The target is the papillomavirus protein E6. Its binding site is a largely hydrophobic surface with charged residues at the edges, and the binder is a helical miniprotein of 94 residues.

Target sequence: MYLTEQIMDRPKPRTVKELADTLVIPLIDLLIPCKFCNRFLSYFELLNFDHKCLQLIWTEEDLVYGLCSSCAYASAQLEFTHFFQFAVVGKDIETVEGTAIGNICIRCRYCFKLLDLVEKLATCYKFEQFYKVRNSWKGLCRHCGSVE

Starting binder: SPSPEERKKMIKAIKEAISLLEKILKESEKTGKIPFTEEDKERAKRLVKKANLNIAPVLLEMLYHYAQGGDYERGMRVLKNIIKFLKLALAELQ

Here is the predicted structure of the unmutated complex.
Amino acid sequence: MYLTEQIMDRPKPRTVKELADTLVIPLIDLLIPCKFCNRFLSYFELLNFDHKCLQLIWTEEDLVYGLCSSCAYASAQLEFTHFFQFAVVGKDIETVEGTAIGNICIRCRYCFKLLDLVEKLATCYKFEQFYKVRNSWKGLCRHCGSVE
Amino acid sequence: SPSPEERKKMIKAIKEAISLLEKILKESEKTGKIPFTEEDKERAKRLVKKANLNIAPVLLEMLYHYAQGGDYERGMRVLKNIIKFLKLALAELQ
């Protein structure tokens, strides 16, 4: 039995909530820098990080990074522009992937939020598109869809 | 898992880190400022790495930022939390 593994070699937290709980730090005190710009995420960005189902990035030096809203948007635009592959209309994504849409991971093309089932089905109902970008699926979350 | 020799080195490193941070805590309580320098931060990070405490570097970075920014209240909470983590880790190794 490895006592050291249980207290010292723990899996690194992947969510903001797990990190805050592990550090015993209230969310308002937590300083997580953005991977791209190194500015600390705001309280609102910390709350939304987990809602978007984003994952924290850990370096070999045991430092942690997140992703701020501005850099998420900028990165998403660059990725879409430079790595767009093809688009499909609604439920045709199931034919391409050979599985039900509920089993297909799709992220918002603007903010990277992982789409829930309702968001995926809304795209299908409206006969809107899913986009294959750098070997991953993109769509439109309800928040970004309400602005567009 | 660590060998007996690795365990002894980990215990020594944790004790040194606690000593460093408790000295800073006492000075902070006397002065109302946290004298945690970049040099202190890098030394503490090396010590916690020797002890395989993979979450502690994050707390040391936070402590440094609060200390440099003059946020005494948050800095003191983080400092006390780091010392608590180190004491728990020490107790588990002994």

The site includes target Leu23, Ile25, Leu30, Leu31, Phe40 and Trp58, along with Lys12, Asp29 and Asp62. All structures and binding effects here are computed, not measured, and may be mistaken. Each round mutates the parent sequence, the best design so far, which changes only when a variant improves on it.

## Round 1: N54D, M76I

Binder loop residue Asn54 hydrogen-bonds to the backbone of target Arg10 and rests against Lys12, while binder Met76, in helix 4, has no stable target contact. Predicted binding is diminished. The variant cannot be placed reliably. Repulsion between the new aspartate and target Asp62 is possible, though either mutation could be responsible.

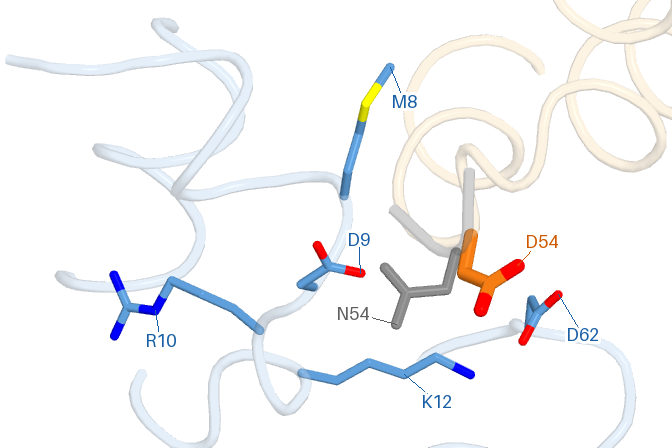
N54D near target Arg10, Lys12 and Asp62, with the old side chain gray, the new one orange and target residues blue. Dashes in these pictures mark polar contacts in a single prediction; the text counts only contacts that most of the models share.

## Round 2: A51L, V58K

Binder Ala51, in helix 2, grazes target Met8, and Val58, in helix 3, sits against target Trp58 and Val64. The prediction is that this pair greatly weakens binding. No dependable complex emerges, plausibly because lysine forces a charge into a hydrophobic contact.

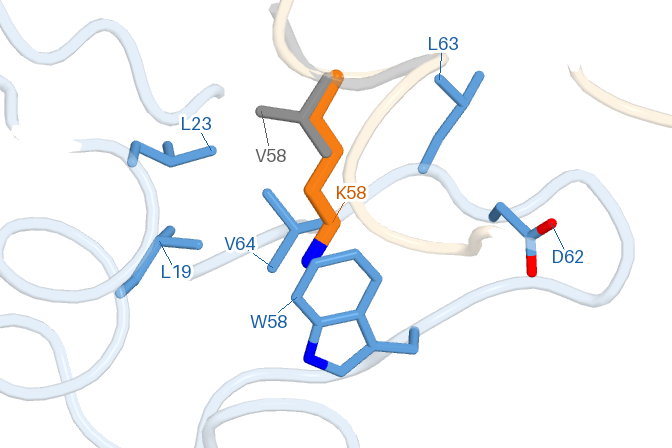
V58K overlaid on the parent pose, near target Trp58 and Val64.

## Round 3: H65M, R77E

Binder His65, in helix 3, leans on target Phe40, and Arg77, in helix 4, forms a salt bridge with target Asp29. By the model's reckoning, the variant binds far more weakly than the parent. Its placement is uncertain. The charge reversal probably turns attraction to Asp29 into repulsion, although losing the histidine ring may also matter.

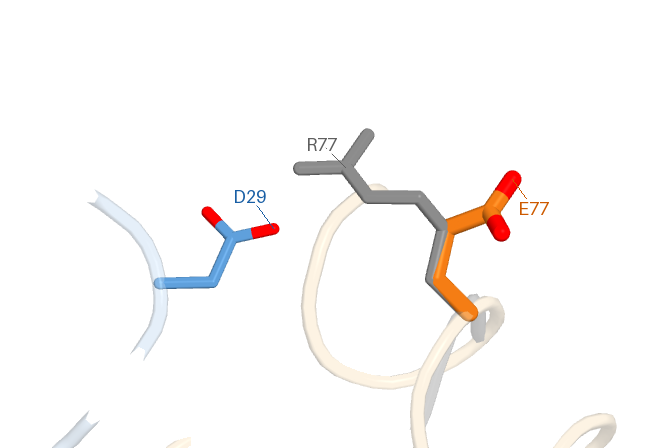
R77E overlaid on the parent pose, beside target Asp29.

## Round 4: Y66F, R74L

Binder Tyr66, in helix 3, hydrogen-bonds to the backbone of target Asp29 and contacts Leu31. Binder Arg74, in helix 4, forms a salt bridge with that same aspartate. The computed affinity trails the parent's by a wide margin. No reliable geometry results. Removing both the hydroxyl and the positive charge likely loosens the hold on Asp29.

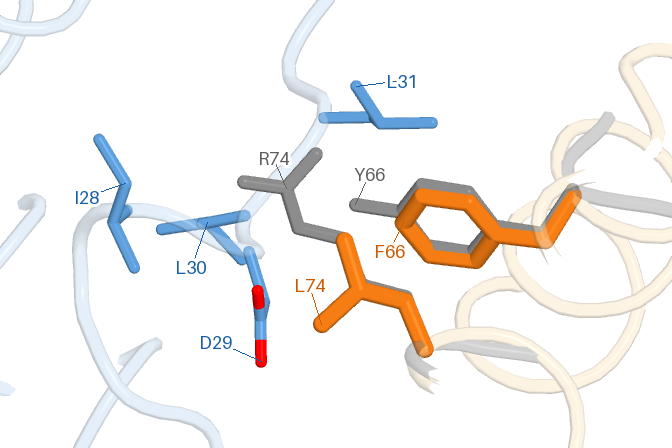
Y66F and R74L overlaid on the parent pose, near target Asp29 and Leu31.

## Round 5: M62V, L93I

Binder Met62, in helix 3, nestles among target Ile25, Leu30 and Leu31, while Leu93, in helix 4, touches target Met8. Given these mutations, the variant is expected to fall far short of the parent. Its contacts are unresolved. Valine may be too short to fill methionine's place, but its effect is not isolated.

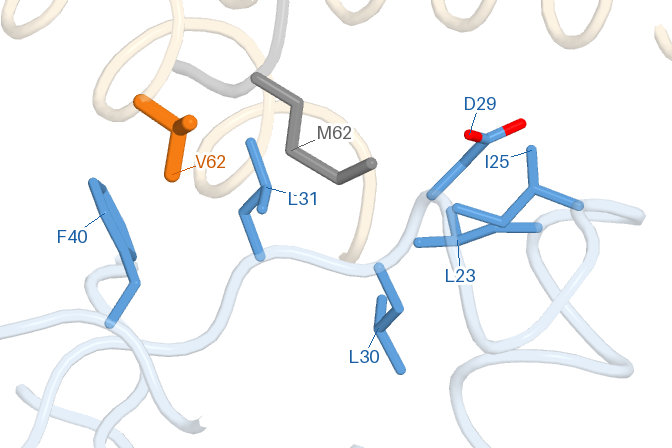
M62V among target Ile25, Leu30 and Leu31.

## Round 6: R77H, N81Y

In binder helix 4, Arg77 pairs with target Asp29, and Asn81 hydrogen-bonds to the backbone of target Val24. The modelled consequence for complex formation is a large loss. No convincing pose remains. Mostly neutral histidine probably gives up the salt bridge, and tyrosine may be too bulky to approach the backbone as asparagine does.

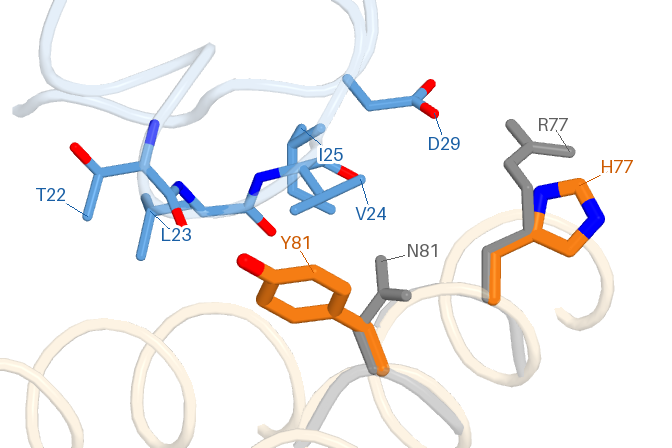
R77H and N81Y overlaid on the parent pose, near target Val24 and Asp29.

## Round 7: I55K, M62I

In binder helix 3, Ile55 lies against target Thr22 and Leu23, and Met62 against target Ile25, Leu30 and Leu31. Predicted binding is sharply diminished. The arrangement of the complex is uncertain. Partly burying a lysine could explain the loss, though this round cannot separate the two mutations.

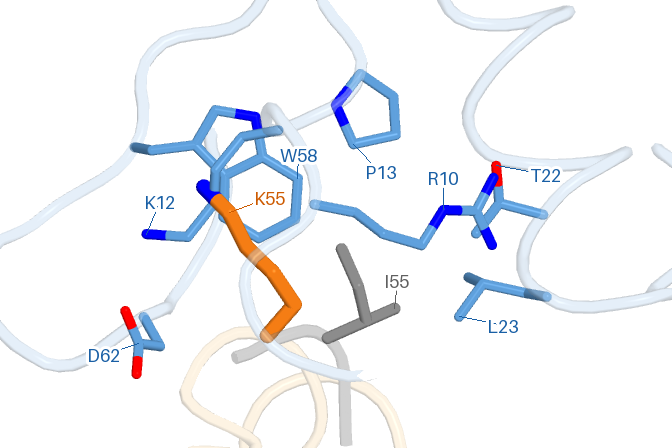
I55K overlaid on the parent pose, near target Thr22, Leu23 and Trp58.

## Round 8: L88K

Binder Leu88, in helix 4, makes no lasting contact with the target. The prediction is that L88K greatly strengthens binding, and the variant becomes the parent sequence. Lys88 has no lasting contact either, but binder Asn81 gains a hydrogen bond to the backbone of target Leu23. The effect seems indirect, and the contacts do not explain its size.

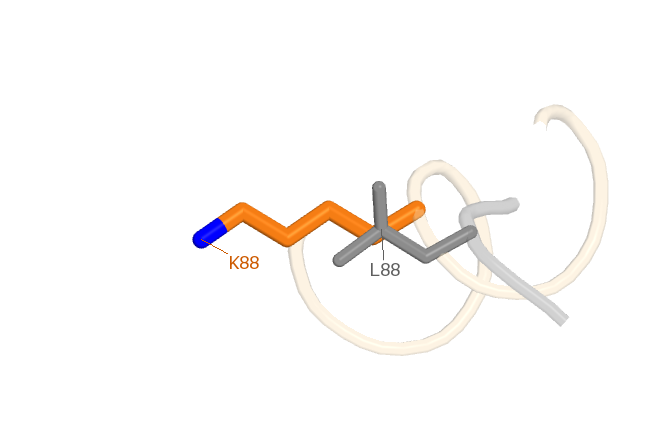
L88K, with no target residue close enough to draw.

## Round 9: N54D, Y64F

Binder Asn54 now only brushes target Met8, Lys12 and Asp62, and Tyr64, in binder helix 3, has no regular target partner. By the model's reckoning, the variant is a weaker binder than the parent. Asp54 contacts target Lys12 but lies near the like charge of Asp62, a possible penalty. Binder Ile55 gains target Pro13 and Trp58, while binder Leu93 loses target Met8.

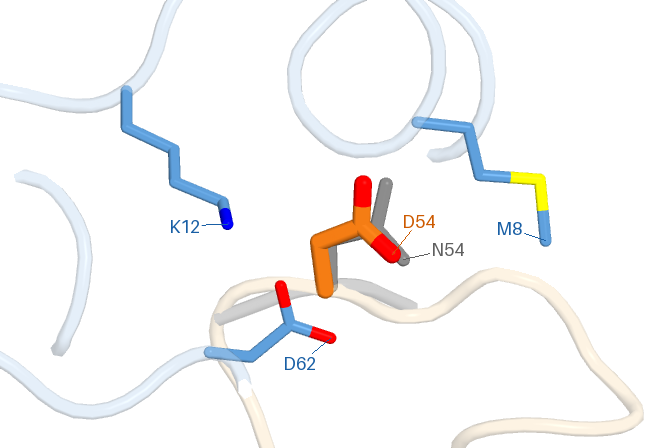
N54D near target Met8, Lys12 and Asp62.

## Round 10: A51G, L59I

Binder Ala51 skims target Met8, and Leu59, in helix 3, rests on target Leu23. The computed affinity roughly equals that of the parent, which is retained. Gly51 still skims Met8, and Ile59 contacts target Ile25 instead. Binder Ile55 gains target Trp58, while binder Asn81 loses its bond to target Leu23, so the changes may cancel.

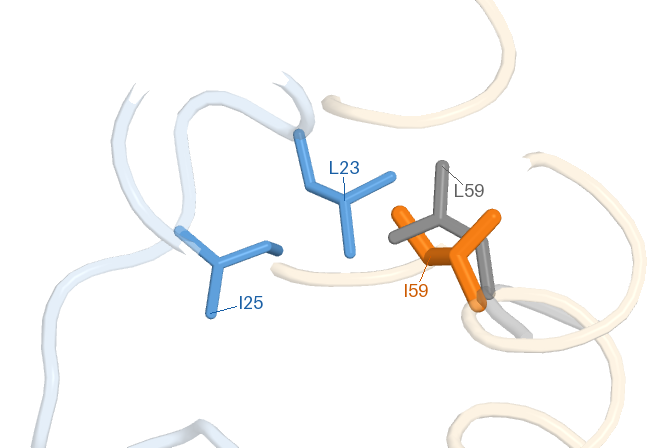
L59I beside target Leu23 and Ile25.

## Round 11: N54D, M62I

Binder Asn54 lightly touches target Met8, Lys12 and Asp62, while Met62 sits on target Ile25 and Leu30. The variant is expected to bind about as well as the parent, which stays. Asp54 again lies near target Asp62, and Ile62 contacts target Leu31. Binder Pro57 loses Asp62, but new packing by binder Ile55 and Tyr66 may compensate. Tolerance of M62I here points toward I55K as the main problem in round 7.

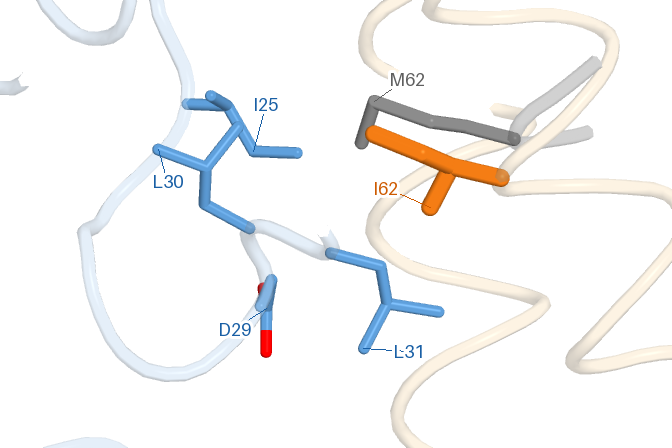
M62I among target Ile25, Leu30 and Leu31.

## Round 12: N81V

Binder Asn81 hydrogen-bonds to the backbone of target Leu23 and Val24. The modelled consequence of N81V is a large loss of binding. The binder adopts a different pose, with Val81 against target Leu31. Valine's side chain cannot form hydrogen bonds, which suggests that those made by asparagine hold the binder in register.

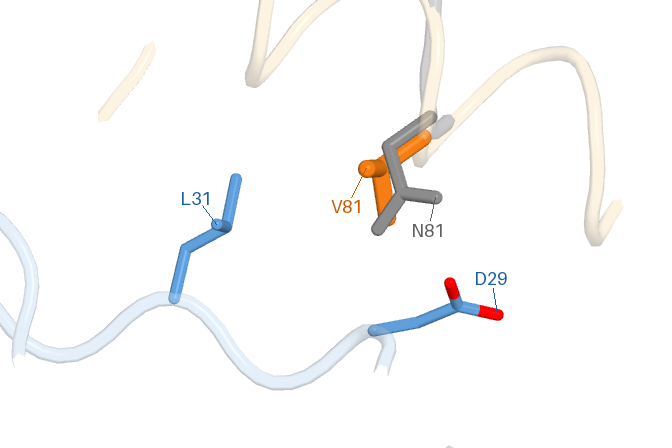
N81V near target Asp29 and Leu31, with the parent overlaid on the new pose.

## Round 13: N54D, E92K

Binder Asn54 grazes target Met8, Lys12 and Asp62, and Glu92, late in helix 4, touches target Leu3. Predicted binding is diminished. Lys92 contacts target Glu5, while Asp54 once more sits near target Asp62. Repulsion may contribute, although round 11 shows that N54D does not always bring a net loss.

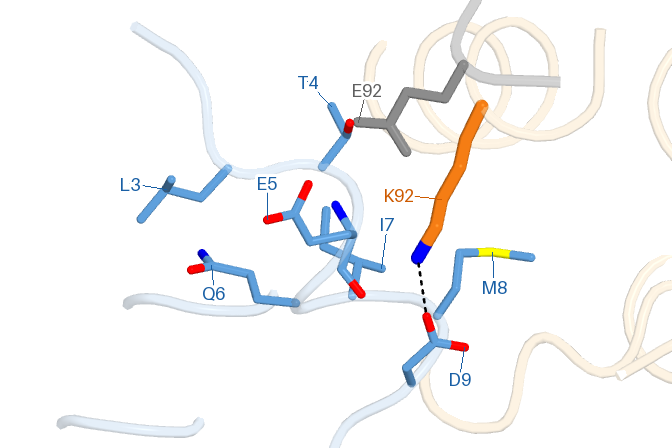
E92K near target Leu3 and Glu5.

## Round 14: L59K, E92K

Binder Leu59 contacts target Leu23, and binder Glu92 contacts target Leu3. The prediction is that this pair strengthens binding, and both mutations enter the parent sequence. Lys59 still lies against Leu23 and adds a hydrogen bond to its backbone, while binder Val58 also reaches that leucine. Lys92 has no stable contact, and binder Met10, Leu53 and Leu93 all release target Met8. Lysine's hydrocarbon stem and polar tip probably suit position 59, though L59K is not tested alone.

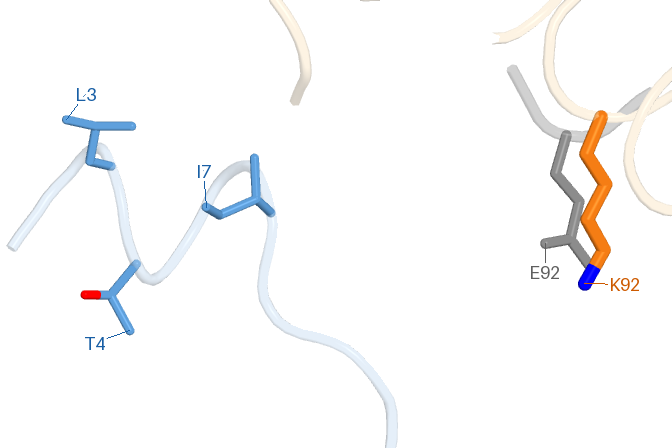
E92K with target Leu3, Thr4 and Ile7.

## Round 15: P2F, Y66K

Pro2, in the binder's opening loop, has no consistent target contact. Binder Tyr66 bonds to the backbone of target Asp29 and leans on Leu31. The variant is expected to fall far short of the parent. It has no trustworthy placement. As in round 4, losing tyrosine's hydrogen bond is a likely factor, and here the ring goes too.

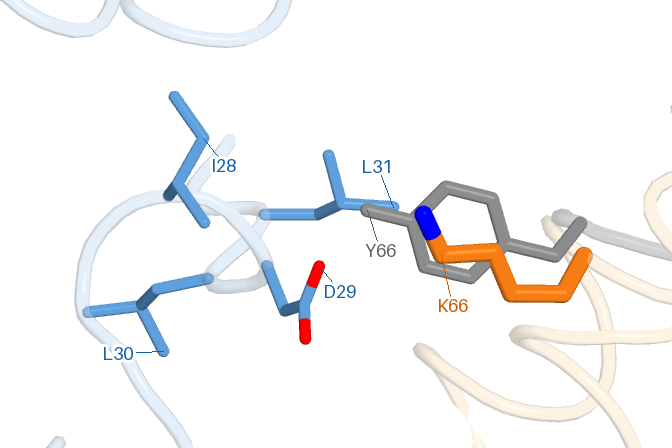
Y66K near target Asp29 and Leu31.

## Round 16: K45L, I55M

Binder Lys45, in helix 2, just reaches target Leu63, and Ile55 rests on target Thr22 and Leu23. The modelled consequence for complex formation is a gain, and both mutations are carried forward. Leu45 makes no lasting contact, and binder Val58 loses Leu23. Met55 keeps isoleucine's partners and adds target Lys12, Pro13 and Trp58. Its longer, flexible chain probably fills this hollow better, though K45L may contribute.

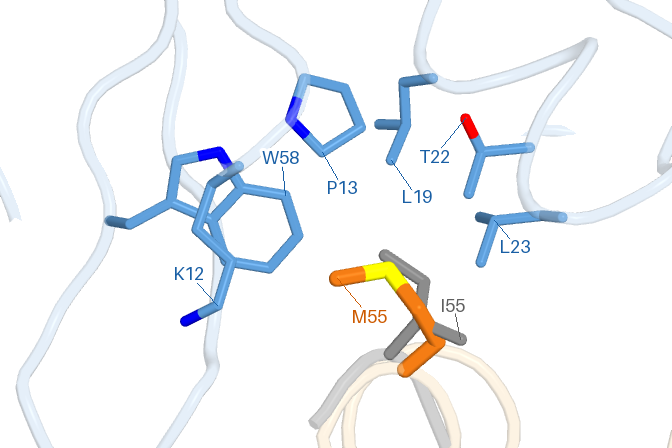
I55M among target Lys12, Pro13, Thr22, Leu23 and Trp58.

## Round 17: R74H

Binder Arg74 hydrogen-bonds to the backbone of target Ile28 and lies against Asp29 in a salt bridge. By the model's reckoning, R74H is a far weaker binder than the parent. The pose shifts, leaving His74 in glancing contact with target Cys37 and Arg39. This lone mutation suggests that arginine's reach and charge anchor this end of the interface.

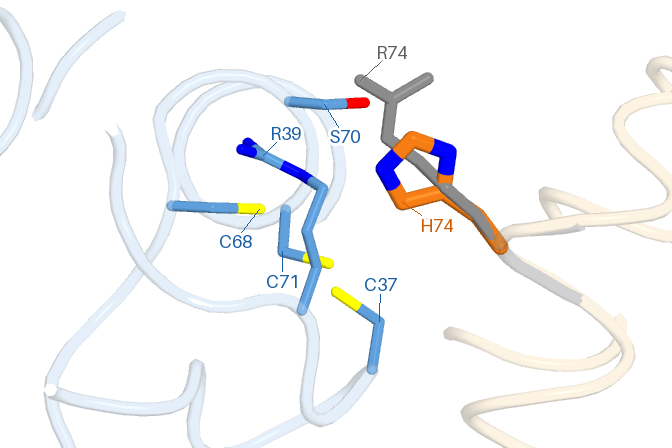
R74H near target Cys37 and Arg39, with the parent overlaid on the new pose.

## Round 18: N54P, R74E

Binder Asn54 rests against target Lys12, and Arg74 holds target Ile28 and Asp29. The computed affinity trails the parent's by a long way. No reliable complex is found. Glutamate probably repels Asp29, and proline may also distort the binder's loop.

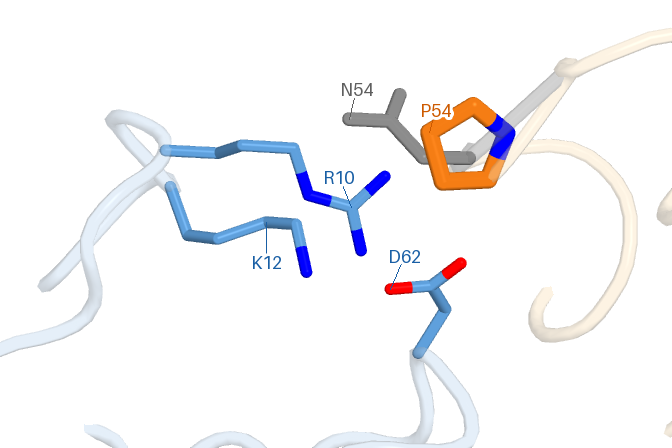
N54P overlaid on the parent pose, near target Arg10, Lys12 and Asp62.

## What the predictions favor

The best design comes from round 16 and carries K45L, I55M, L59K, L88K and E92K. It is predicted to bind far better than the starting binder, with a confidently modelled interface.

Final binder: SPSPEERKKMIKAIKEAISLLEKILKESEKTGKIPFTEEDKERALRLVKKANLNMAPVKLEMLYHYAQGGDYERGMRVLKNIIKFLKKALAKLQ

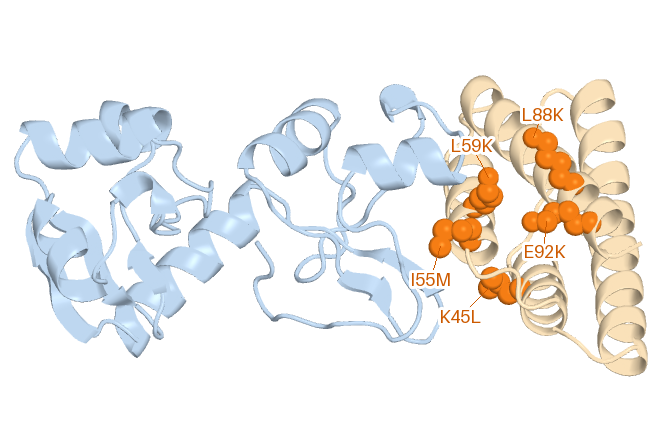
The final complex, with the target pale blue, the binder pale orange and side chains that differ from the start as orange spheres.

The predictions favor a mostly hydrophobic face on binder helix 3. This means a long, flexible nonpolar residue at 55, valine at 58 against target Trp58 and Val64, and methionine at 62, where isoleucine also appears tolerable. Binder His65 covers target Phe40, and lysine at 59 offers both packing and a backbone hydrogen bond at target Leu23.

Polar anchors appear to fix the pose. Binder Tyr66, Arg74 and Arg77 converge on target Asp29, and binder Asn81 holds the backbone of target Leu23 and Val24. Single mutations support Arg74 and Asn81, whereas the evidence for the others comes from pairs. Lysine is also strongly favored over leucine at binder position 88, despite lacking a stable target contact.

The predictions argue against replacing these anchors, especially with acids facing target Asp29. With less certainty, they also disfavor lysine at binder position 55 or 58, a side chain as short as valine at 62, and aspartate at 54.